A surface that mixes positive charges, small polar groups and exposed hydrophobic side chains poses a problem of chemical matching, because a binder must make up for the water it displaces from each. The target here, a KTSC domain-containing protein from Alphaproteobacteria, presented such a site across helix, strand and loop segments. Every structure and outcome below was computed, and none rests on a binding measurement.

Target sequence: MFRRLVAAAIVMLASPAIARSVDAKFIGSVDLQQFRCTETVSSFVHRICYDAAESRVIVLLRETFYQYCNVDPGTVAAWLGADSKGRFYNQNIKSNAVDGRFDCR

Starting minibinder, 80 residues: MSVKEQLMDLLNKALAAKTSRDFYSYAIQFHDLLSESYPDDEAKRKALGSEMIAAIIEGTEEEVIEAVKRALKILEESPD

Co-folded model of the target and the binder:
Amino acid sequence: MFRRLVAAAIVMLASPAIARSVDAKFIGSVDLQQFRCTETVSSFVHRICYDAAESRVIVLLRETFYQYCNVDPGTVAAWLGADSKGRFYNQNIKSNAVDGRFDCR
Amino acid sequence: MSVKEQLMDLLNKALAAKTSRDFYSYAIQFHDLLSESYPDDEAKRKALGSEMIAAIIEGTEEEVIEAVKRALKILEESPD
């Protein structure tokens, strides 16, 4: 006699749902649900959030979130791998360092 | 060199830098060392670094230069 397996429902605990939106500089509230966030060890770059589908970055600089747009995945990977996240930001991300390349508009 | 001397050396290198890129590199290295050296002394980190980082993120190079000069003066006058 074959016994039928009862499918057990697996309840996934979703911790990211708690931090759904953040207030970003000059932009206002930003929903982080579609972002993958990495906590970073740095003097002022504390969290890098990336939405690969939209090529958008939300980054926590000190106590304020900033948004950057049209950021390719290769640039984000290089940033996460940099020896100094702060120097990488200043040289390769910040608007006046890249002539506004990643400005949102 | 002591931490204080290393911090002052970075600020002096920033002020002597020939390019904007090198200036900012030294200023950020100062902030990195400050954070590493005084992880539990928020008052010291704020006194030496808070104005400078704010200017790096949102300010002008001139504002960062002035913040570097003020941090250097604080260090020169510091008993430690």

The binder met the target with its second and third helices. Helix 2 ran along the target's Ser43, Phe44 and the stretch from Ser84 to Gln91. Helix 3 reached the target's Lys25, Phe44, Leu61, Arg62, Tyr66 and Lys94. Each mutant was made from the best design so far and compared with it, and all swaps refer to binder positions.

The first mutant, D32E in helix 2, was strongly disfavored by the calculation. The binder's Asp32 had formed hydrogen bonds with the target's Ser43 and Ser84 and a salt bridge with its Arg87. Glutamate keeps the charge but adds a methylene group, which may have misplaced the carboxylate in this background. The mutant could not be placed reliably on the target, so the cause remained uncertain, and the starting design stayed.

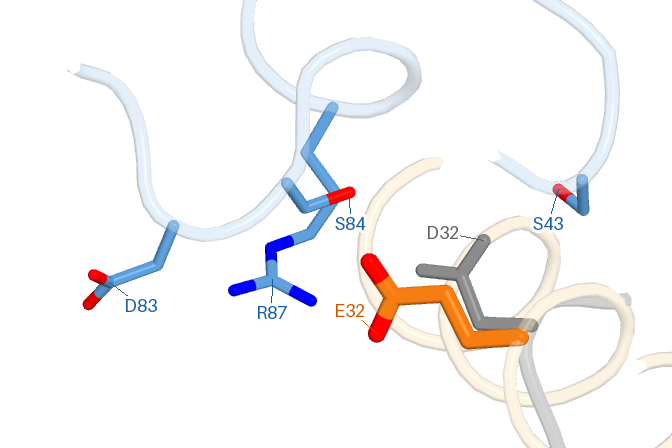
D32E laid onto the earlier design's pose, with the old side chain gray, the new one orange, and target Ser43, Asp83, Ser84 and Arg87 blue. In every panel, a dashed line is a polar contact in that particular model; the text counts only contacts that most of the models share.

S50D, in helix 3, ranked higher and was carried forward. The binder's Ser50 had made hydrogen bonds to the target's Arg62 through both backbone and side chain, whereas aspartate formed a salt bridge with it. A full negative charge probably suited the guanidinium group better than a neutral hydroxyl did. Farther along the helix, the binder's Glu58 also settled against the target's Lys25.

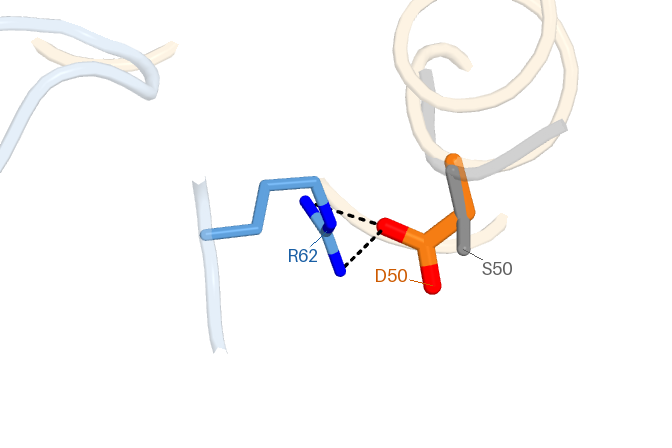
The S50D swap beside target Arg62.

D32E was then made in the design containing Asp50, and the modelled interface improved greatly, making this the best design so far. In that background Asp32 had hydrogen-bonded to the target's Ser43 and Ser84 without a salt bridge. Glu32 kept the bond to Ser84 and paired with the target's Arg87, while the binder's His31 took over at Ser43. Packing was lost between binder Ile28 and target Phe44, and between binder Glu58 and target Lys25. The new division of polar partners may explain the gain, although the contacts did not show why it depended on a residue in another helix. A swap's effect in one sequence need not carry over to a close relative.

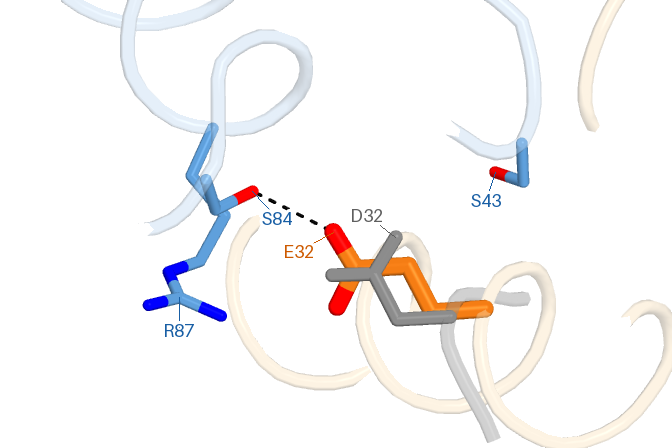
The D32E swap among target Ser43, Ser84 and Arg87.

The neighboring swap H31A was predicted to destabilize the complex and was set aside. The binder's histidine had lain against the target's Ser43 and hydrogen-bonded to it, but alanine, with only a methyl group, scarcely reached it. Binder Ile28 regained contact with target Phe44, apparently too little to compensate.

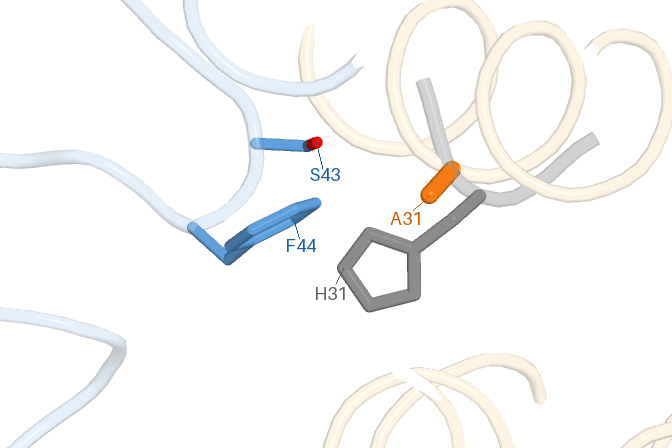
The H31A swap near target Ser43 and Phe44.

With R21K, near the start of helix 2, the design ranked far lower, so arginine stayed. The binder's Arg21 had rested on the target's Gln91 and made a hydrogen bond to it, whereas lysine only grazed it. Since both side chains are positive, the loss probably reflected the reach and broad hydrogen-bonding edge of the guanidinium group.

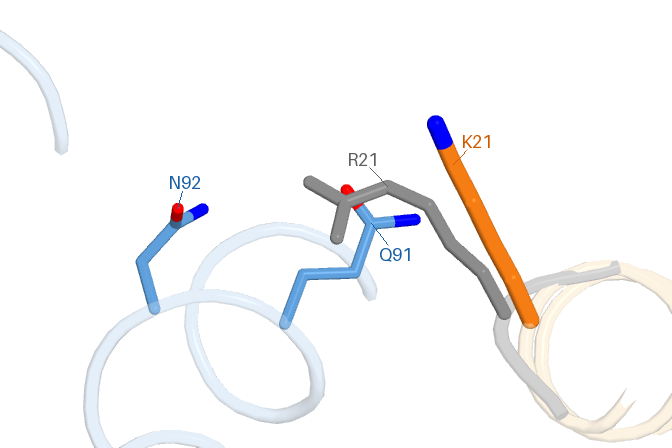
The R21K swap with target Gln91 and Asn92.

A mutant combining Y24F, I28V and H31M in helix 2 was computed to be very unfavorable and was dropped. The binder's Tyr24 had touched target Asn90, Ile28 had covered target Gly86, Arg87 and Asn90, and His31 had bonded to target Ser43. The swaps removed a hydroxyl, shortened a packing side chain and replaced a polar ring with a thioether. No dependable model of the complex emerged, and the loss could not be assigned to any one swap.

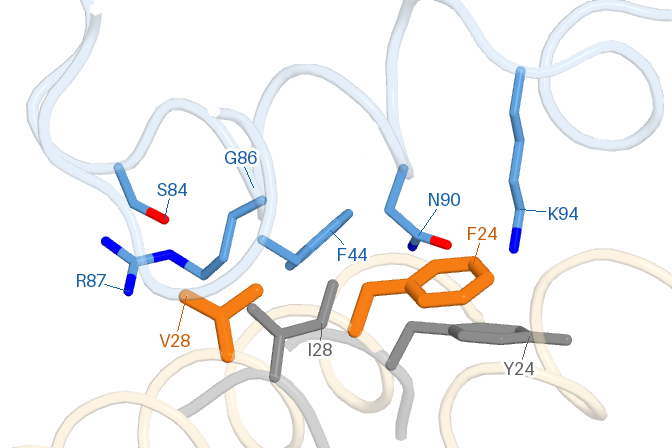
I28V and Y24F overlaid on the earlier pose, near target Phe44, Gly86, Arg87 and Asn90.

E58F, at the end of helix 3, ranked far lower and was not kept. The binder's Glu58 had formed a salt bridge with the target's Lys25, and had both packed against and hydrogen-bonded to its Tyr66. A phenyl ring can supply neither polar interaction, a plausible reason why the calculation found no convincing binding arrangement.

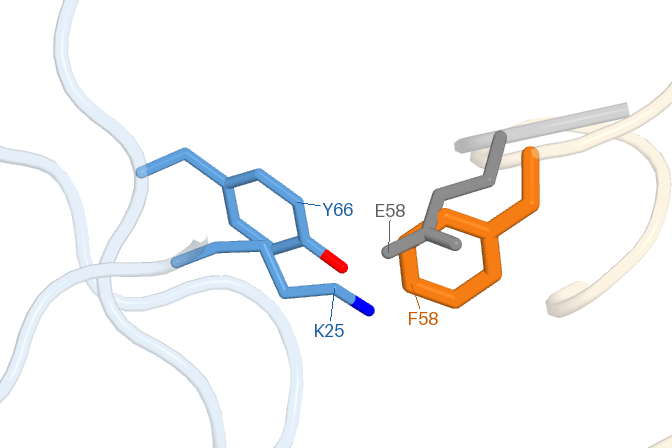
E58F superimposed on the earlier pose, with target Lys25 and Tyr66.

In the adjoining loop, G59M was strongly disfavored, and glycine was retained. The binder's Gly59 had only brushed the target's Asn96, and the mutant's placement was uncertain, so the contacts offered little explanation. Methionine may have lacked room, or the loop may have needed backbone angles that glycine adopts more easily.

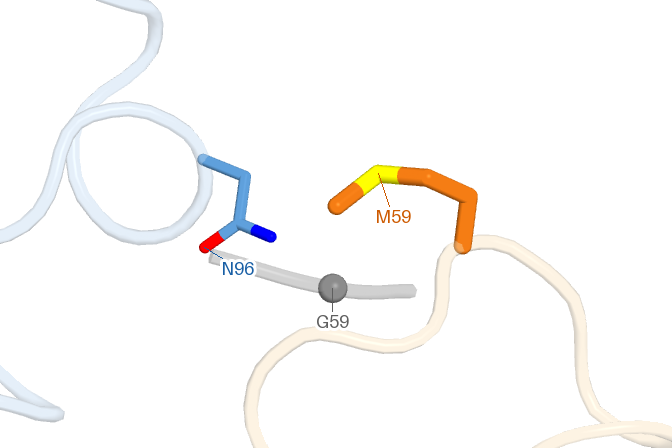
G59M laid onto the earlier pose, beside target Asn96.

The helix 3 swap I53D was predicted to destabilize the complex severely and was discarded. The binder's Ile53 had packed against the target's Phe44 and Arg62. Aspartate might seem a natural partner for that arginine, but it removes nonpolar surface and would bring a strongly hydrated charge next to the phenyl ring. That cost may have dominated, though there was no trustworthy pose in which to check.

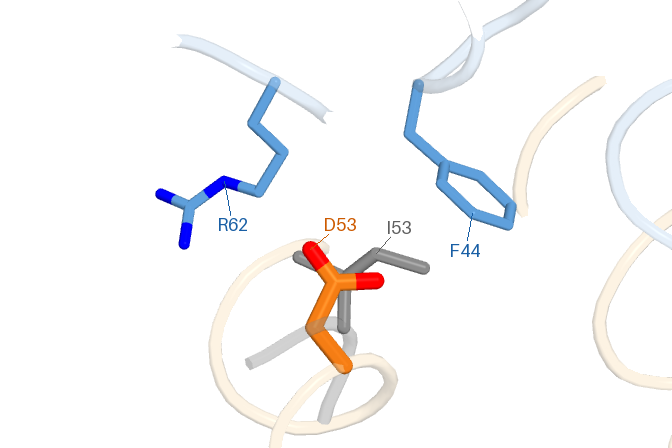
I53D overlaid on the earlier pose, with target Phe44 and Arg62.

Together, I28V, I53K and I56M ranked far below the best design so far, which remained in place. The binder's Ile28 had lain on the target helix bearing Gly86, Arg87 and Asn90, Ile53 had met target Phe44 and Arg62, and Ile56 had made a backbone hydrogen bond to target Lys94. Lysine near Arg62 could have added repulsion to lost packing, but with simultaneous swaps and no reliable complex, their effects could not be separated.

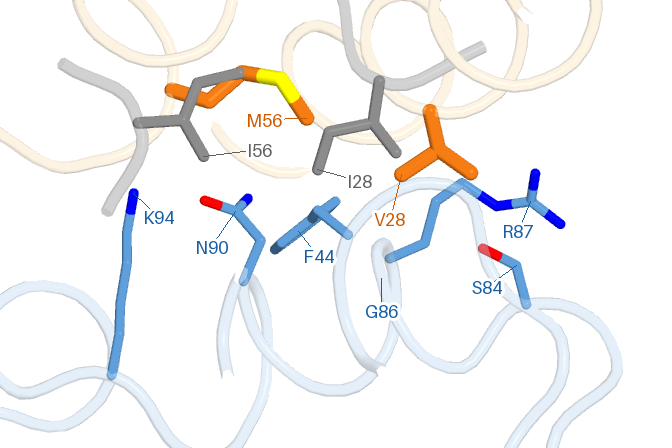
I28V and I56M on the earlier pose, with target residues including Phe44, Arg87, Asn90 and Lys94.

The charge reversal E58R was computed to be highly unfavorable and was also left behind. Where the binder's glutamate had engaged the target's Lys25 and Tyr66, arginine would set one positive charge against another. Its contacts could not be modelled with confidence, but the result agreed with E58F in suggesting that this position needed an acid.

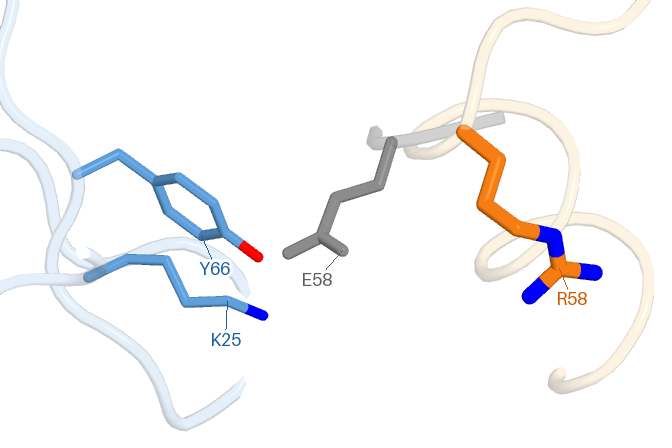
E58R laid onto the earlier pose, next to target Lys25 and Tyr66.

The combination of Q29D, I56V and E58D was favored by the calculation, and all three swaps were carried forward. The binder's Gln29 had merely rested against the target's Arg87, whereas Asp29 formed a salt bridge with it, as binder Glu32 gave up its own. Val56 preserved the backbone hydrogen bond to target Lys94, and Asp58, though shorter than glutamate, kept the interactions with target Lys25 and Tyr66. Binder Ser25 also gained a hydrogen bond to target Gln91, and binder Ile28 again met target Phe44. The new charge pair may have helped, but no mutant isolated it.

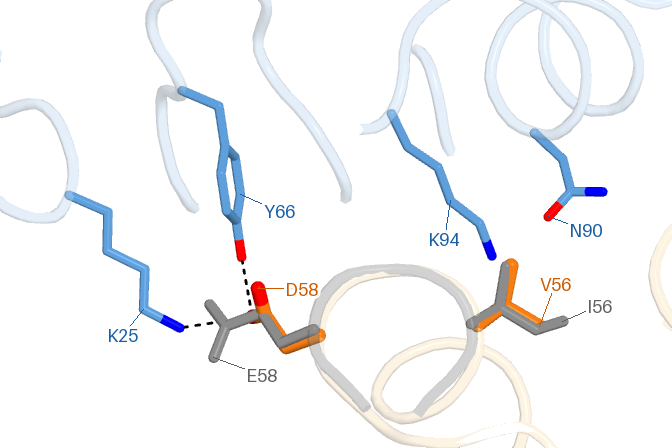
The E58D and I56V swaps with target Lys25, Tyr66, Asn90 and Lys94.

With I53E, the modelled interface deteriorated sharply, and isoleucine was kept. Like isoleucine, glutamate lay against the target's Phe44 and Arg62, and it even added a salt bridge to the latter, while binder Ser35 lost contact with target Ser43. Read alongside I53D and the mutant containing I53K, this suggested that position 53 needed a nonpolar side chain. A salt bridge may not repay the cost of stripping water from a charge.

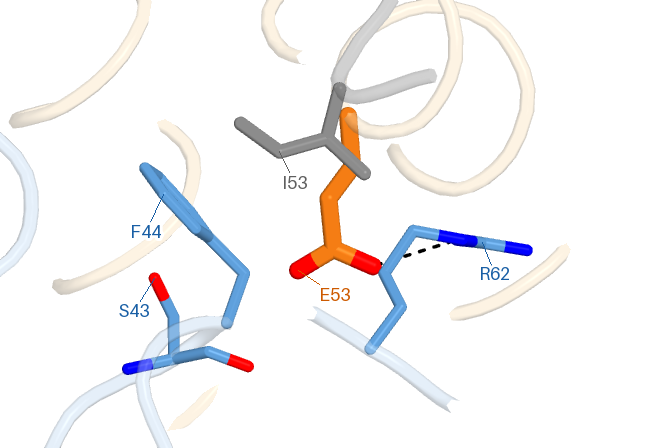
The I53E swap near target Ser43, Phe44 and Arg62.

H31Q ranked much lower and was not adopted. Glutamine can form hydrogen bonds, yet it hardly contacted the target's Ser43, which the binder's histidine had both bonded to and packed against. Binder Glu32 shifted to the backbone and side chain of Ser43 and let go of target Ser84. As with H31A, the imidazole ring seemed hard to replace, and the rearrangement of Glu32 may have added to the loss.

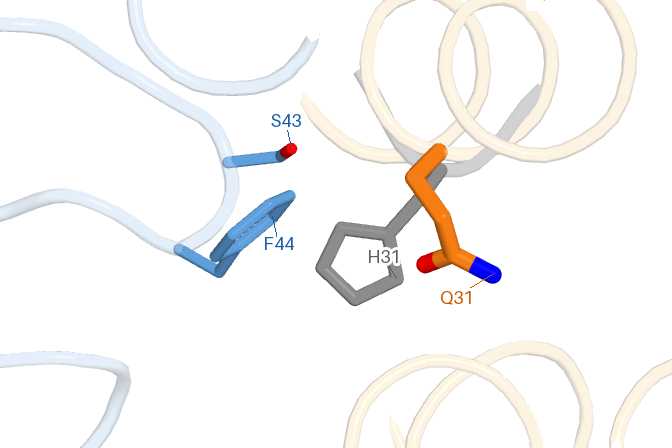
The H31Q swap beside target Ser43 and Phe44.

The calculation disfavored Y24Q, so tyrosine stayed in helix 2. The binder's Tyr24 had packed against the target's Asn90, and glutamine exchanged that packing for hydrogen bonds to target Asn90 and Lys94. Such bonds compete with water and restrict a flexible side chain, so they may have been worth less than the broad contact of a ring.

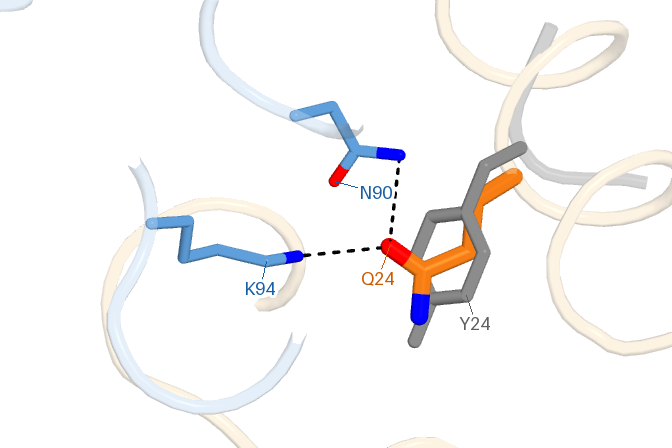
The Y24Q swap with target Asn90 and Lys94.

A mutant carrying Y24L, S35N and D58I was predicted to destabilize the complex greatly and was set aside. Beforehand, binder Tyr24 had touched target Asn90, binder Ser35 had touched target Ser43, and binder Asp58 had engaged target Lys25 and Tyr66. No credible pose remained. Loss of the acid fitted the earlier results at position 58, although the other swaps could also have contributed.

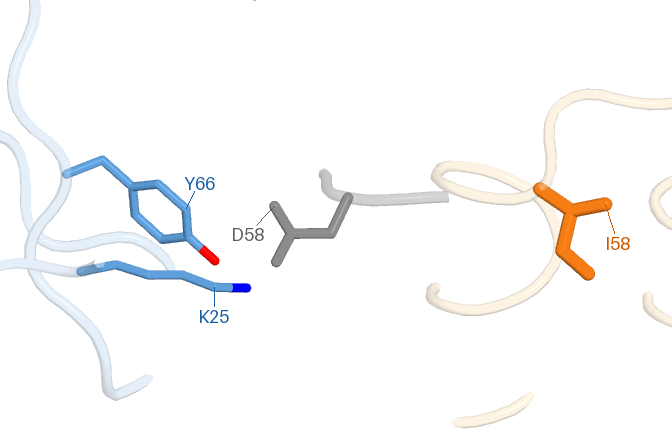
D58I superimposed on the earlier pose, with target Lys25 and Tyr66.

D29E, I57F and D58F, made together, ranked far lower and were not retained. The binder's Asp29 had paired with target Arg87, Ile57 had nestled among target Phe44, Leu61, Arg62 and Tyr66, and Asp58 had paired with target Lys25. A ring at position 57 might have crowded that patch, and position 58 again lost its charge. The mutant's placement was too doubtful to distinguish these effects from that of lengthening the acid at 29.

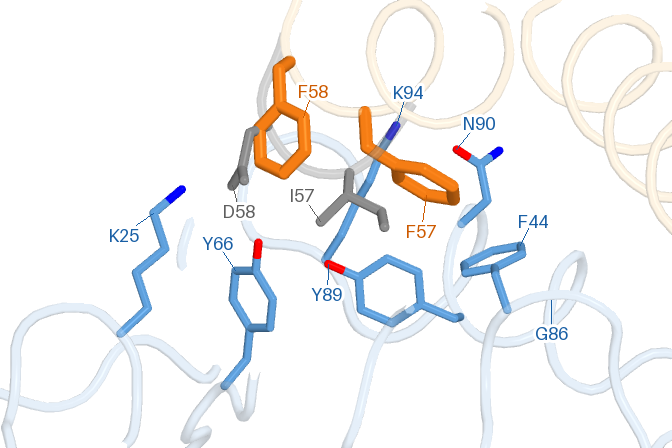
I57F and D58F on the earlier pose, with target residues including Lys25, Phe44, Tyr66 and Tyr89.

The best design overall carried Q29D, D32E, S50D, I56V and E58D. It ranked far higher than the start, and its interface was predicted with confidence.

Final sequence: MSVKEQLMDLLNKALAAKTSRDFYSYAIDFHELLSESYPDDEAKRKALGDEMIAAVIDGTEEEVIEAVKRALKILEESPD

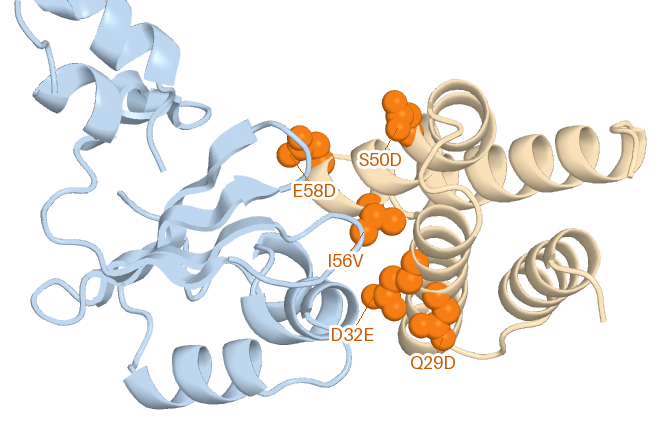
The whole final complex, with the target pale blue, the binder pale orange, and side chains that differ from the start as orange spheres.

For this target, the predictions favored a nonpolar center bordered by acids. In the center, the binder's Ile28, Ile53 and Ile57 gathered around the target's Phe44, although only position 53 was tested alone. Around them, binder Asp29, Asp50 and Asp58 paired with target Arg87, Arg62 and Lys25, respectively. Either acid served at 58, and either isoleucine or valine supported the backbone hydrogen bond at 56. On helix 2, the calculation preferred arginine at 21 for target Gln91, tyrosine at 24 for target Asn90, and histidine at 31 for target Ser43. Glutamate at 32, facing target Ser84, was favored only once Asp50 was present.

The predictions argued against a charge at binder position 53, even one that formed a salt bridge, and against a hydrophobic or positive residue at 58. They also disfavored methionine in place of the loop glycine at 59, and seemingly mild swaps such as lysine at 21 or glutamine at 31, which kept the general polarity of a side chain but changed its reach and shape.